# Shaping an antibody Fv against a CpXC domain protein

The target is a CpXC domain-containing protein from Eubacteriales, or possibly one domain of it. The site combines a helical face with neighbouring strands and loops.

Target sequence: MCKNCGQIHFYDRFRSTLQYSHEISKIRGLVDCGDMVVESGTIPLEEVRGEIRGYFRHEVRCTICGQRFAVWLDTSDGSGGLSPLN

Starting antibody Fv: VH: EVQLVESGGNLVQPGGSLRLSCEVSGFTLDDYSISWVRQAPGQGLEWLSIIVGEFLINYAESVKDRFTISRPDSKNTLYLQMNSLRAEDTGTYFCARFDDEDNKLESVWGQGTTVTVSS VL: DIQMTQSPSSLSASVGDRVTITCQASQDYKLTLNWYQQKPGKAPKLLIYGASNLQTGVSSKFSGSGSGTHFTLTISSLQPEDIATYYCQQDLSLSISFGGGTKVEIK

Here is the predicted structure of the unmutated complex.
């Protein structure tokens, strides 16, 4: 696990869109500098902004160590989280 | 020892501009979200703007064409640039940290700085 | 787009009374609603987060309940130190919204 992956916190559930937004901001910074890539997403990562309503899921991979993550939020039922993937 | 201190509040004429500052200590702006919230005399709280880390910024509709939140090259200073000021912008302006750590929601507020828009 | 209607806008009660304040959201956003206390001349203080969770260091006389679009804050026994304005607050999509506030006074 590399230093950049250490910035990412895991969540079984977000308590607010603010928690989700914090993790998206960190991931966006890592993607912008080339330390992560987006492998899939419901929308382009940069379009997660303003009013967050609906279902969002992004899968990303660290370009340094290869670790993958999923981050998701569904505002219809309040589910969401951030977890490692294999 | 988390603190936020607002400054820059002043008397200004309608149509004028003012820049507020929020100095933070005990944390860095990279790791947290900060909002500006105002309160007119005898009135309720009105959220104005938020910055989340470096990249995510949003504004209330009432101010988005006139106010700009920024943190240029700083880990501990946040600005609110207010242009085209109106009498209804009069009030106390707070910066606040809404913490989203892995335990509990927290909020830490400054003491506020007063802006008066009057001829 | 979050709109919240808080009622009553003010109330006056006797020491020891049970006080209930309500907040109604325009839509069921399925996310957090918080309660704040603001004493005159002071910054707001968080009391309740996630509709019903008591913040650390806050008296257990405060309790919150509700879900969907209807939420309540209850003060079990009103005391002089509870004179304040109370706000509900909800965040959605990098937007934060406060209710209009409830000013609580002692008769």
């Amino acid at each position: 696990m590399c230093k950049n992956c250490g910035q990412i916190h895991f969540y079984d559930r977000f308590r607010s869109t603010l928690q989700y937004s914090h993790e998206i901001s960190k991931i966006r910074g890592l993607v912008d500098c080339g330390d992560m890539v987006v492998e899939s997403g419901t929308i382009p990562l940069e379009e997660v902004r303003g009013e967050i309503r609906g279902y969002f899921r992004h899968e990303v991979r660290c370009t340094i160590c290869g670790q993958r993550f999923a981050v998701w939020l569904d505002t219809s039922d309040g589910s969401g989280g951030l977890s490692p993937l294999n | 020892e988390v603190q936020l201190v607002e400054s820059g509040g002043n008397l200004v004429q309608p149509g004028g501009s003012l820049r507020l500052s929020c100095e933070v200590s005990g944390f860095t702006l990279d790791d947290y979200s900060i909002s500006w919230v105002r309160q007119a005399p005898g009135q309720g709280l009105e959220w104005l703007s938020i910055i989340v880390g470096e990249f995510l910024i949003n504004y209330a509709e009432s101010v988005k064409d006139r106010f700009t939140i920024s943190r240029p090259d700083s880990k501990n200073t946040l600005y609110l640039q207010m242009n085209s000021l109106r009498a209804e912008d009069t009030g106390t302006y707070f910066c606040a940290r809404f913490d989203d750590e892995d335990n509990k929601l927290e909020s830490v507020w400054g003491q506020g700085t007063t802006v008066t828009v009057s001829s | 787009d979050i709109q919240m209607t808080q009622s009553p806008s003010s109330l006056s009660a006797s020491v020891g009374d049970r006080v209930t304040i309500t907040c109604q959201a325009s839509q069921d956003y399925k996310l957090t609603l918080n309660w704040y206390q603001q004493k005159p001349g002071k910054a707001p203080k968080l009391l309740i987060y996630g509709a019903s969770n008591l913040q650390t260091g806050v008296s257990s006389k405060f309790s919150g309940s509700g879900s969907g679009t209807h939420f309540t804050l209850t003060i079990s026994s009103l005391q002089p130190e509870d004179i304040a304005t109370y706000y509900c607050q909800q965040d959605l999509s990098l937007s934060i919204s406060f209710g209009g506030g409830t000013k609580v006074e002692i008769k």

All structures and binding effects here are computed rather than measured, and they may be mistaken. Binder residues carry H: or L: for the heavy or light chain, and target residues have no prefix. Numbering runs sequentially along each chain.

## 1. H:N58H

Up, down or flat: predicted binding after H:N58H?

Result: Flat. In CDR-H2, histidine rests against Gly50 just as asparagine does, so the two seem interchangeable here. The starting design remains the current lead.

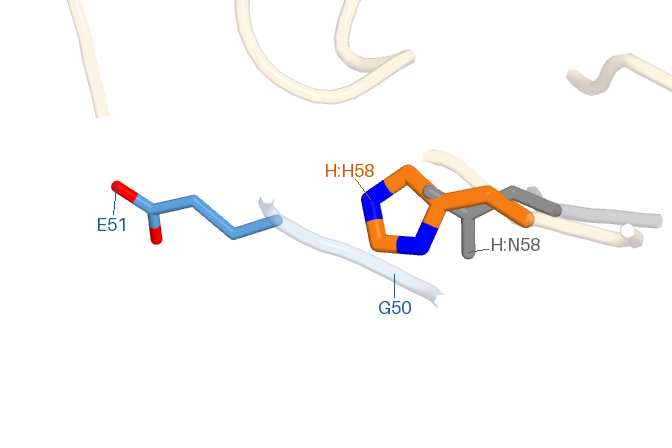
H:N58H near Gly50 and Glu51, with the old side chain gray, the new one orange and target residues blue. Each close-up shows one of several predicted models, with close polar atoms joined by dashes; the text goes by what most predictions agree on, which may be fewer bonds.

## 2. H:S33E + L:S93A

Is H:S33E + L:S93A a good or bad idea for predicted binding?

Result: Neither, really. Modelled binding holds steady. In CDR-H1, glutamate touches and hydrogen-bonds to His22, which serine reaches through its backbone. In CDR-L3, alanine keeps serine's partners Thr17, Glu51 and Ile52, now bonding to Ile52 backbone to backbone. Neither mutation is kept.

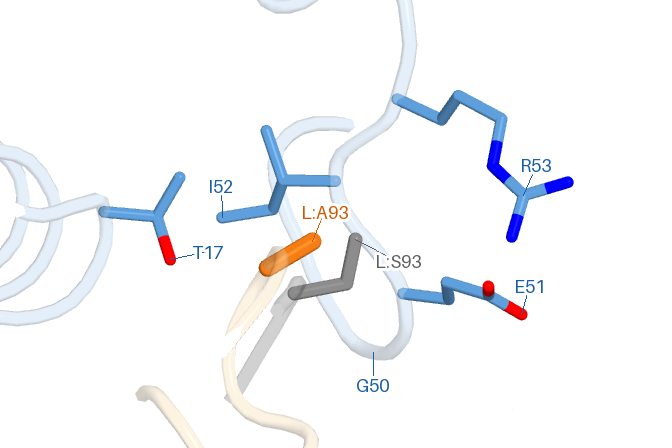
L:S93A beside Thr17, Glu51 and Ile52.

## 3. H:L56I

What would you expect H:L56I to do to binding strength, if anything?

Result: Strengthen it, according to the prediction. This CDR-H2 leucine lies against Ser21 and Ser25, whereas isoleucine keeps only Ser21. However, H:Val52 and L:Leu94 both gain contact with Leu18, so the different branching may let the binder settle onto that hydrophobic residue. This mutant becomes the current lead.

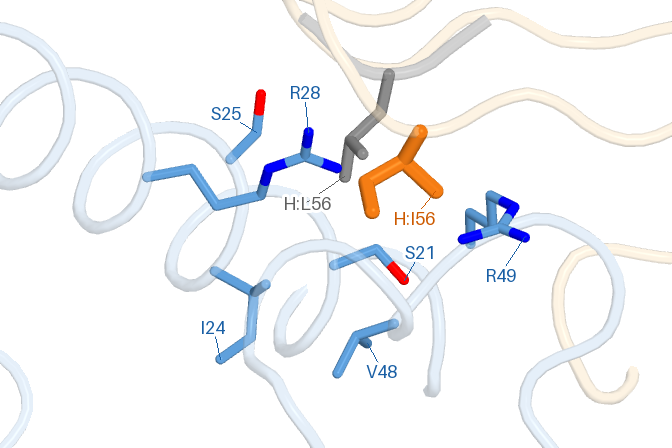
H:L56I with Ser21, Ile24 and Ser25.

## 4. L:L94Q

Is the L:L94Q mutant predicted to bind better than, worse than or the same as the current lead?

Result: Worse. Leucine in CDR-L3 nestles among Thr17, Leu18, Ser21 and Ile52. Glutamine reaches Arg49 and hydrogen-bonds to Ser21 and the Gly50 backbone, but gives up Thr17 and Leu18, and H:Val52 loses Leu18 too. The polar bonds apparently cannot replace the hydrophobic fit, and leucine stays.

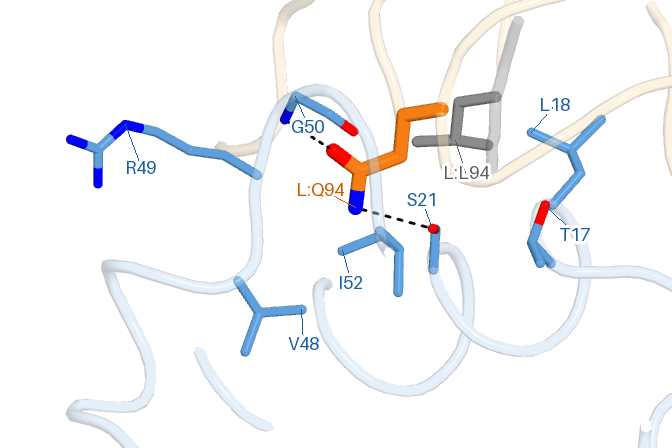
L:L94Q among Leu18, Ser21, Gly50 and Ile52.

## 5. H:F55A

Does the H:F55A mutant outperform the current lead in predicted binding?

Result: No, they perform alike. The CDR-H2 phenylalanine covers Arg28 and Gly29, while alanine only grazes Arg28 and Arg49. H:Val52 also loses its links to Leu18 and Ser25. The ring seems to contribute less than its contacts suggest, though the lead retains it.

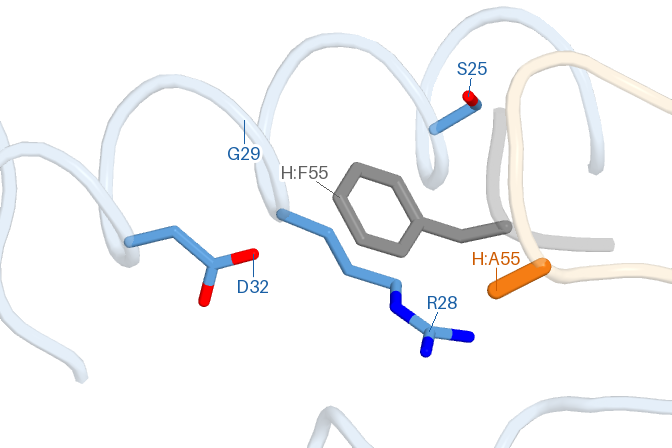
H:F55A facing Arg28 and Gly29.

## 6. H:G53S

Does modelled binding go up, go down or stay flat after H:G53S?

Result: Up, by a large margin. Glycine in CDR-H2 hardly reaches Ser25, but serine hydrogen-bonds to it, replacing a bond from the H:Val52 backbone. A small hydroxyl group plausibly suits this polar spot on the helix. New contacts from H:Phe55 to Ser25, H:Asp100 to Gln19 and L:Lys30 to Asp77 may also help. The mutation joins the current lead.

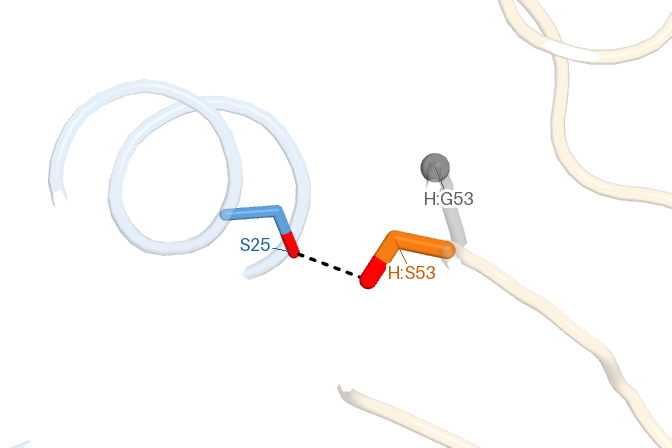
H:G53S next to Ser25.

## 7. L:L94M

How about L:L94M: good idea or bad idea for predicted binding?

Result: Bad idea; computed binding drops. Methionine holds on to Ser21 and Ile52 and bonds to Thr17 through its backbone, but both it and H:Val52 lose Leu18. Glutamine shows the same loss, suggesting that leucine's branched shape matters as well as its hydrophobicity. The lead is unchanged.

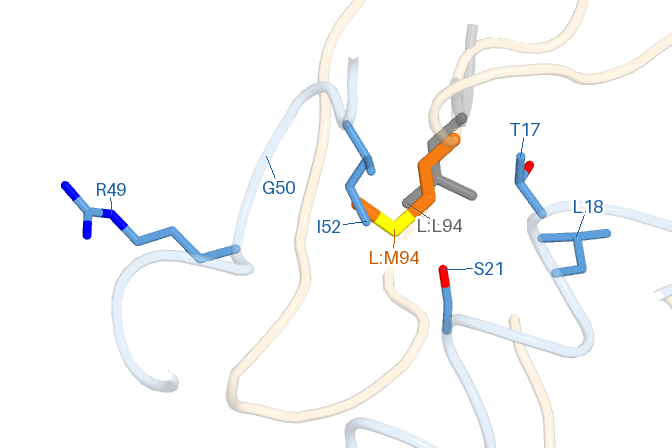
L:L94M with Thr17, Leu18, Ser21 and Ile52.

## 8. H:N103D + L:K30G

What effect on binding, if any, would you expect from H:N103D + L:K30G?

Result: Probably none, as modelled. CDR-H3 loses a faint contact with Arg15, and CDR-L1 loses the lysine's contact with Asp77. Nearby, L:Ser93 lets go of Ile52 while the L:Leu92 backbone bonds to Thr17, so gains may offset losses. The pair is set aside.

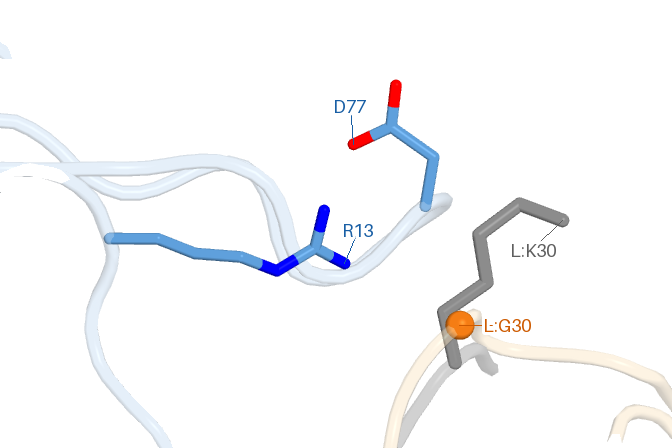
L:K30G near Arg13 and Asp77.

## 9. L:L31T + L:L92Y

Compared with the current lead, is predicted binding for L:L31T + L:L92Y better, worse or the same?

Result: Better. In CDR-L1, threonine stays at the fringe near Arg15, much like leucine. In CDR-L3, L:Leu92 only brushes Thr17 and Thr75, whereas tyrosine spreads across Arg15, Ser16, Thr17, Thr75 and Gly78, with backbone hydrogen bonding to Thr17. L:Tyr29 also gains Thr75 and Ser76. The broad ring is a plausible cause, but neither mutation is tested alone. Both enter the current lead.

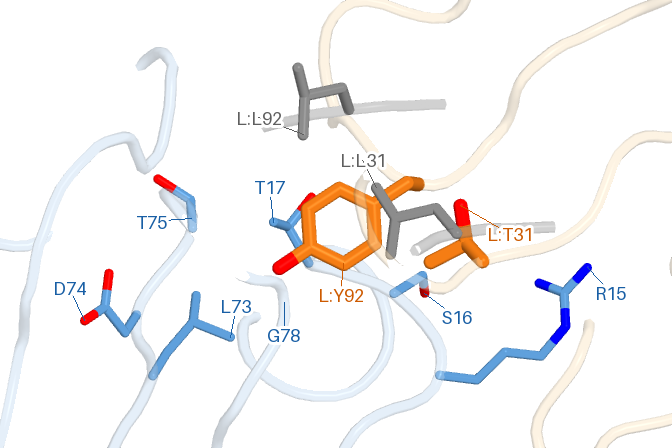
L:L31T + L:L92Y near Arg15, Thr17 and Thr75, with the old binder overlaid on the new pose.

## 10. H:D100R

Is the H:D100R mutant expected to outperform the current lead at binding?

Result: No, they come out about level. The CDR-H3 aspartate forms a salt bridge with Arg15, while arginine lies against it, bringing like charges together. A new hydrogen bond from H:Asp99 to His22 might compensate, but the contacts do not fully explain the tolerance. Aspartate stays.

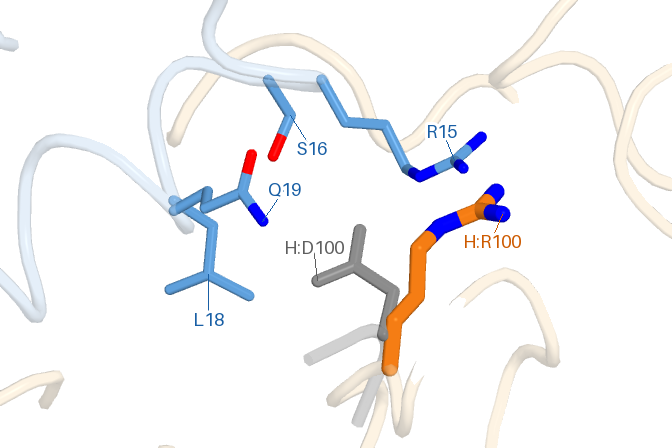
H:D100R beside Arg15 and Gln19.

## 11. H:I57T + L:S93I

Up, down or flat: computed binding after H:I57T + L:S93I?

Result: Down. Both original residues make only glancing contact in the current lead. Threonine in CDR-H2 adds a backbone bond to Gly50 and isoleucine in CDR-L3 presses on Ile52, but H:Asn58 loses Glu51 and L:Tyr29 loses Thr75. The pair may shift neighbouring loops, though this mutant cannot separate their effects. Neither is kept.

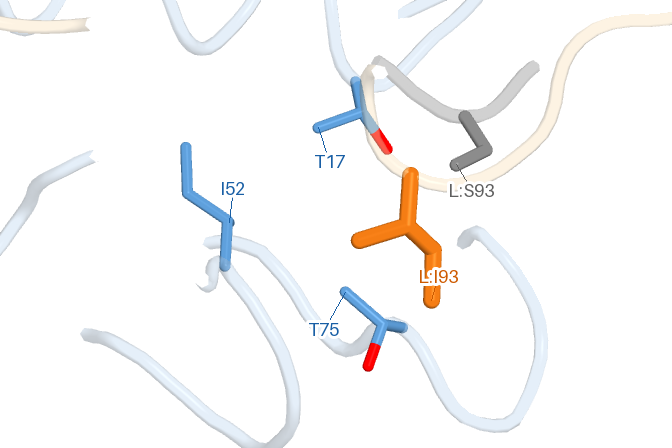
L:S93I with Thr17, Ile52 and Thr75.

## 12. L:L92Y to phenylalanine, L:Y92F

And L:Y92F: a good or bad idea for modelled binding?

Result: Neither; predicted affinity holds steady. Phenylalanine still covers Arg15, Ser16, Thr75 and Gly78 and keeps the backbone bonding to Thr17. The hydroxyl therefore looks dispensable, with the ring providing the packing. The lead keeps tyrosine.

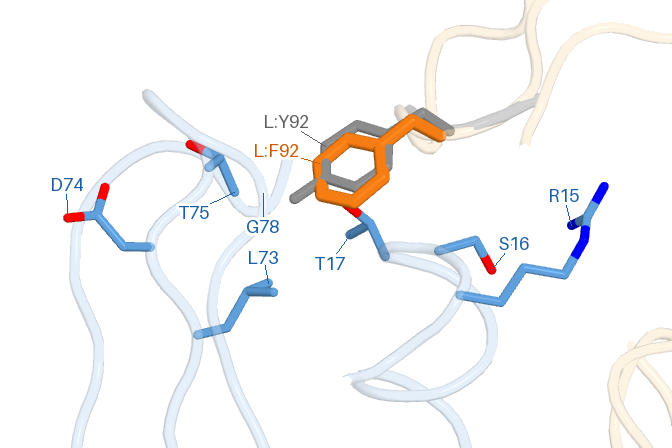
L:Y92F among Arg15, Ser16, Thr75 and Gly78.

## 13. L:D91V + L:S93I

What would you expect L:D91V + L:S93I to do to the strength of binding?

Result: Weaken it, the prediction says. In CDR-L3, valine forfeits the aspartate's salt bridge to Arg15 and finds no lasting partner. Isoleucine meets Ile52 and Arg53, where serine merely skims Thr17. The lost charge pair, the added bulk or both could be responsible, and the lead stands.

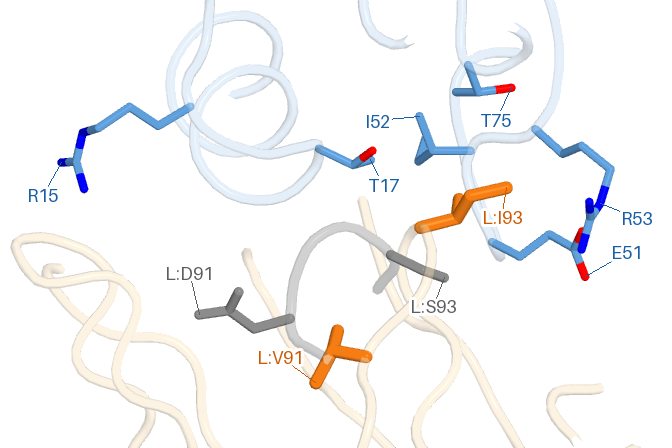
L:D91V + L:S93I near Arg15, Ile52 and Arg53.

## 14. H:I57T

Is H:I57T alone better than, worse than or the same as the current lead for predicted binding?

Result: The same, and it is not adopted. Threonine, like isoleucine, scarcely reaches Gly50. This points to L:S93I as the likelier liability in mutant 11. L:Tyr29 loses Thr75 and Ser76 here without evident cost, so its detachment probably does not explain the earlier drops.

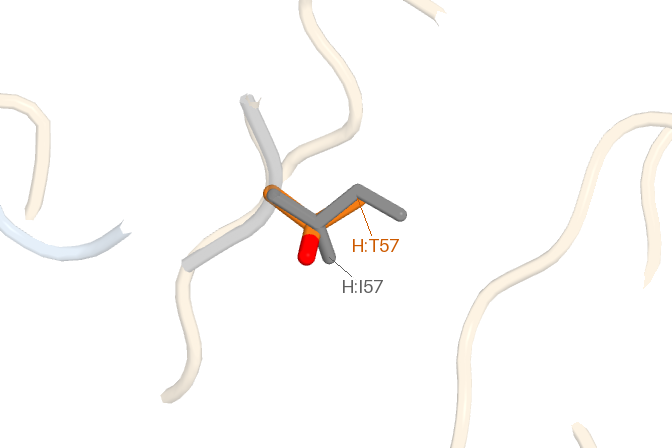
H:I57T, with no target residue near enough to draw.

## 15. H:K104P

Does the H:K104P mutant outperform the current lead in computed binding?

Result: No, they perform alike. Neither lysine nor proline at this CDR-H3 position makes lasting contact with the target, and the loop appears to accept the more rigid residue. The mutation is not carried forward.

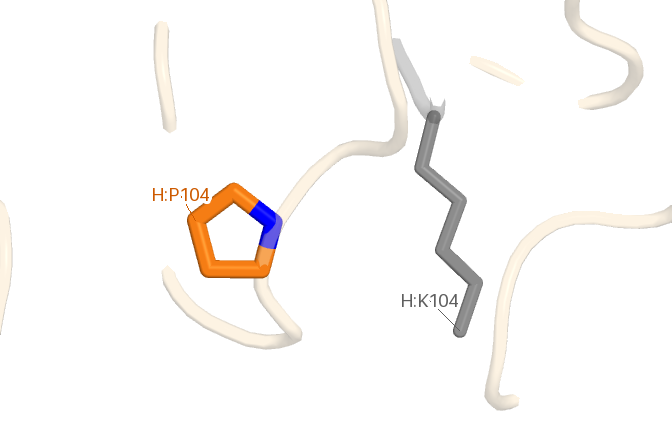
H:K104P, with the old binder overlaid on the new pose and no target residue near enough to draw.

## What does this target want from a binder?

The best design is mutant 9, which carries H:G53S + H:L56I + L:L31T + L:L92Y. It is predicted to bind far better than the start, and its interface is modelled with confidence.

Final sequence: VH: EVQLVESGGNLVQPGGSLRLSCEVSGFTLDDYSISWVRQAPGQGLEWLSIIVSEFIINYAESVKDRFTISRPDSKNTLYLQMNSLRAEDTGTYFCARFDDEDNKLESVWGQGTTVTVSS VL: DIQMTQSPSSLSASVGDRVTITCQASQDYKTTLNWYQQKPGKAPKLLIYGASNLQTGVSSKFSGSGSGTHFTLTISSLQPEDIATYYCQQDYSLSISFGGGTKVEIK

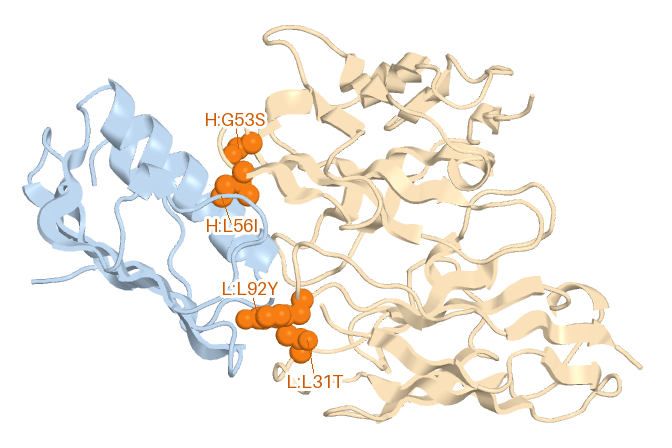
The final complex, with the target pale blue, the binder pale orange and side chains that differ from the start as orange spheres.

The predictions favor an interface carried by CDR-H2 and CDR-L3. Along the target helix, they prefer a small hydrogen-bonding side chain, H:Ser53, facing Ser25, and branched hydrophobic residues, H:Val52, H:Ile56 and L:Leu94, around Leu18, Ser21 and nearby Ile52. They also favor an aromatic ring at L:92, tested only alongside L:Thr31, spanning Arg15, Ser16, Thr75 and Gly78. Tyrosine and phenylalanine serve about equally there.

The predictions argue against glutamine or methionine at L:94, and probably against a bulky isoleucine at L:93. Keeping L:Asp91 opposite Arg15 is prudent, although its role is not isolated. The H:Phe55 ring and the H:Asp100 salt bridge look important in the structure, yet each can be replaced with little predicted change.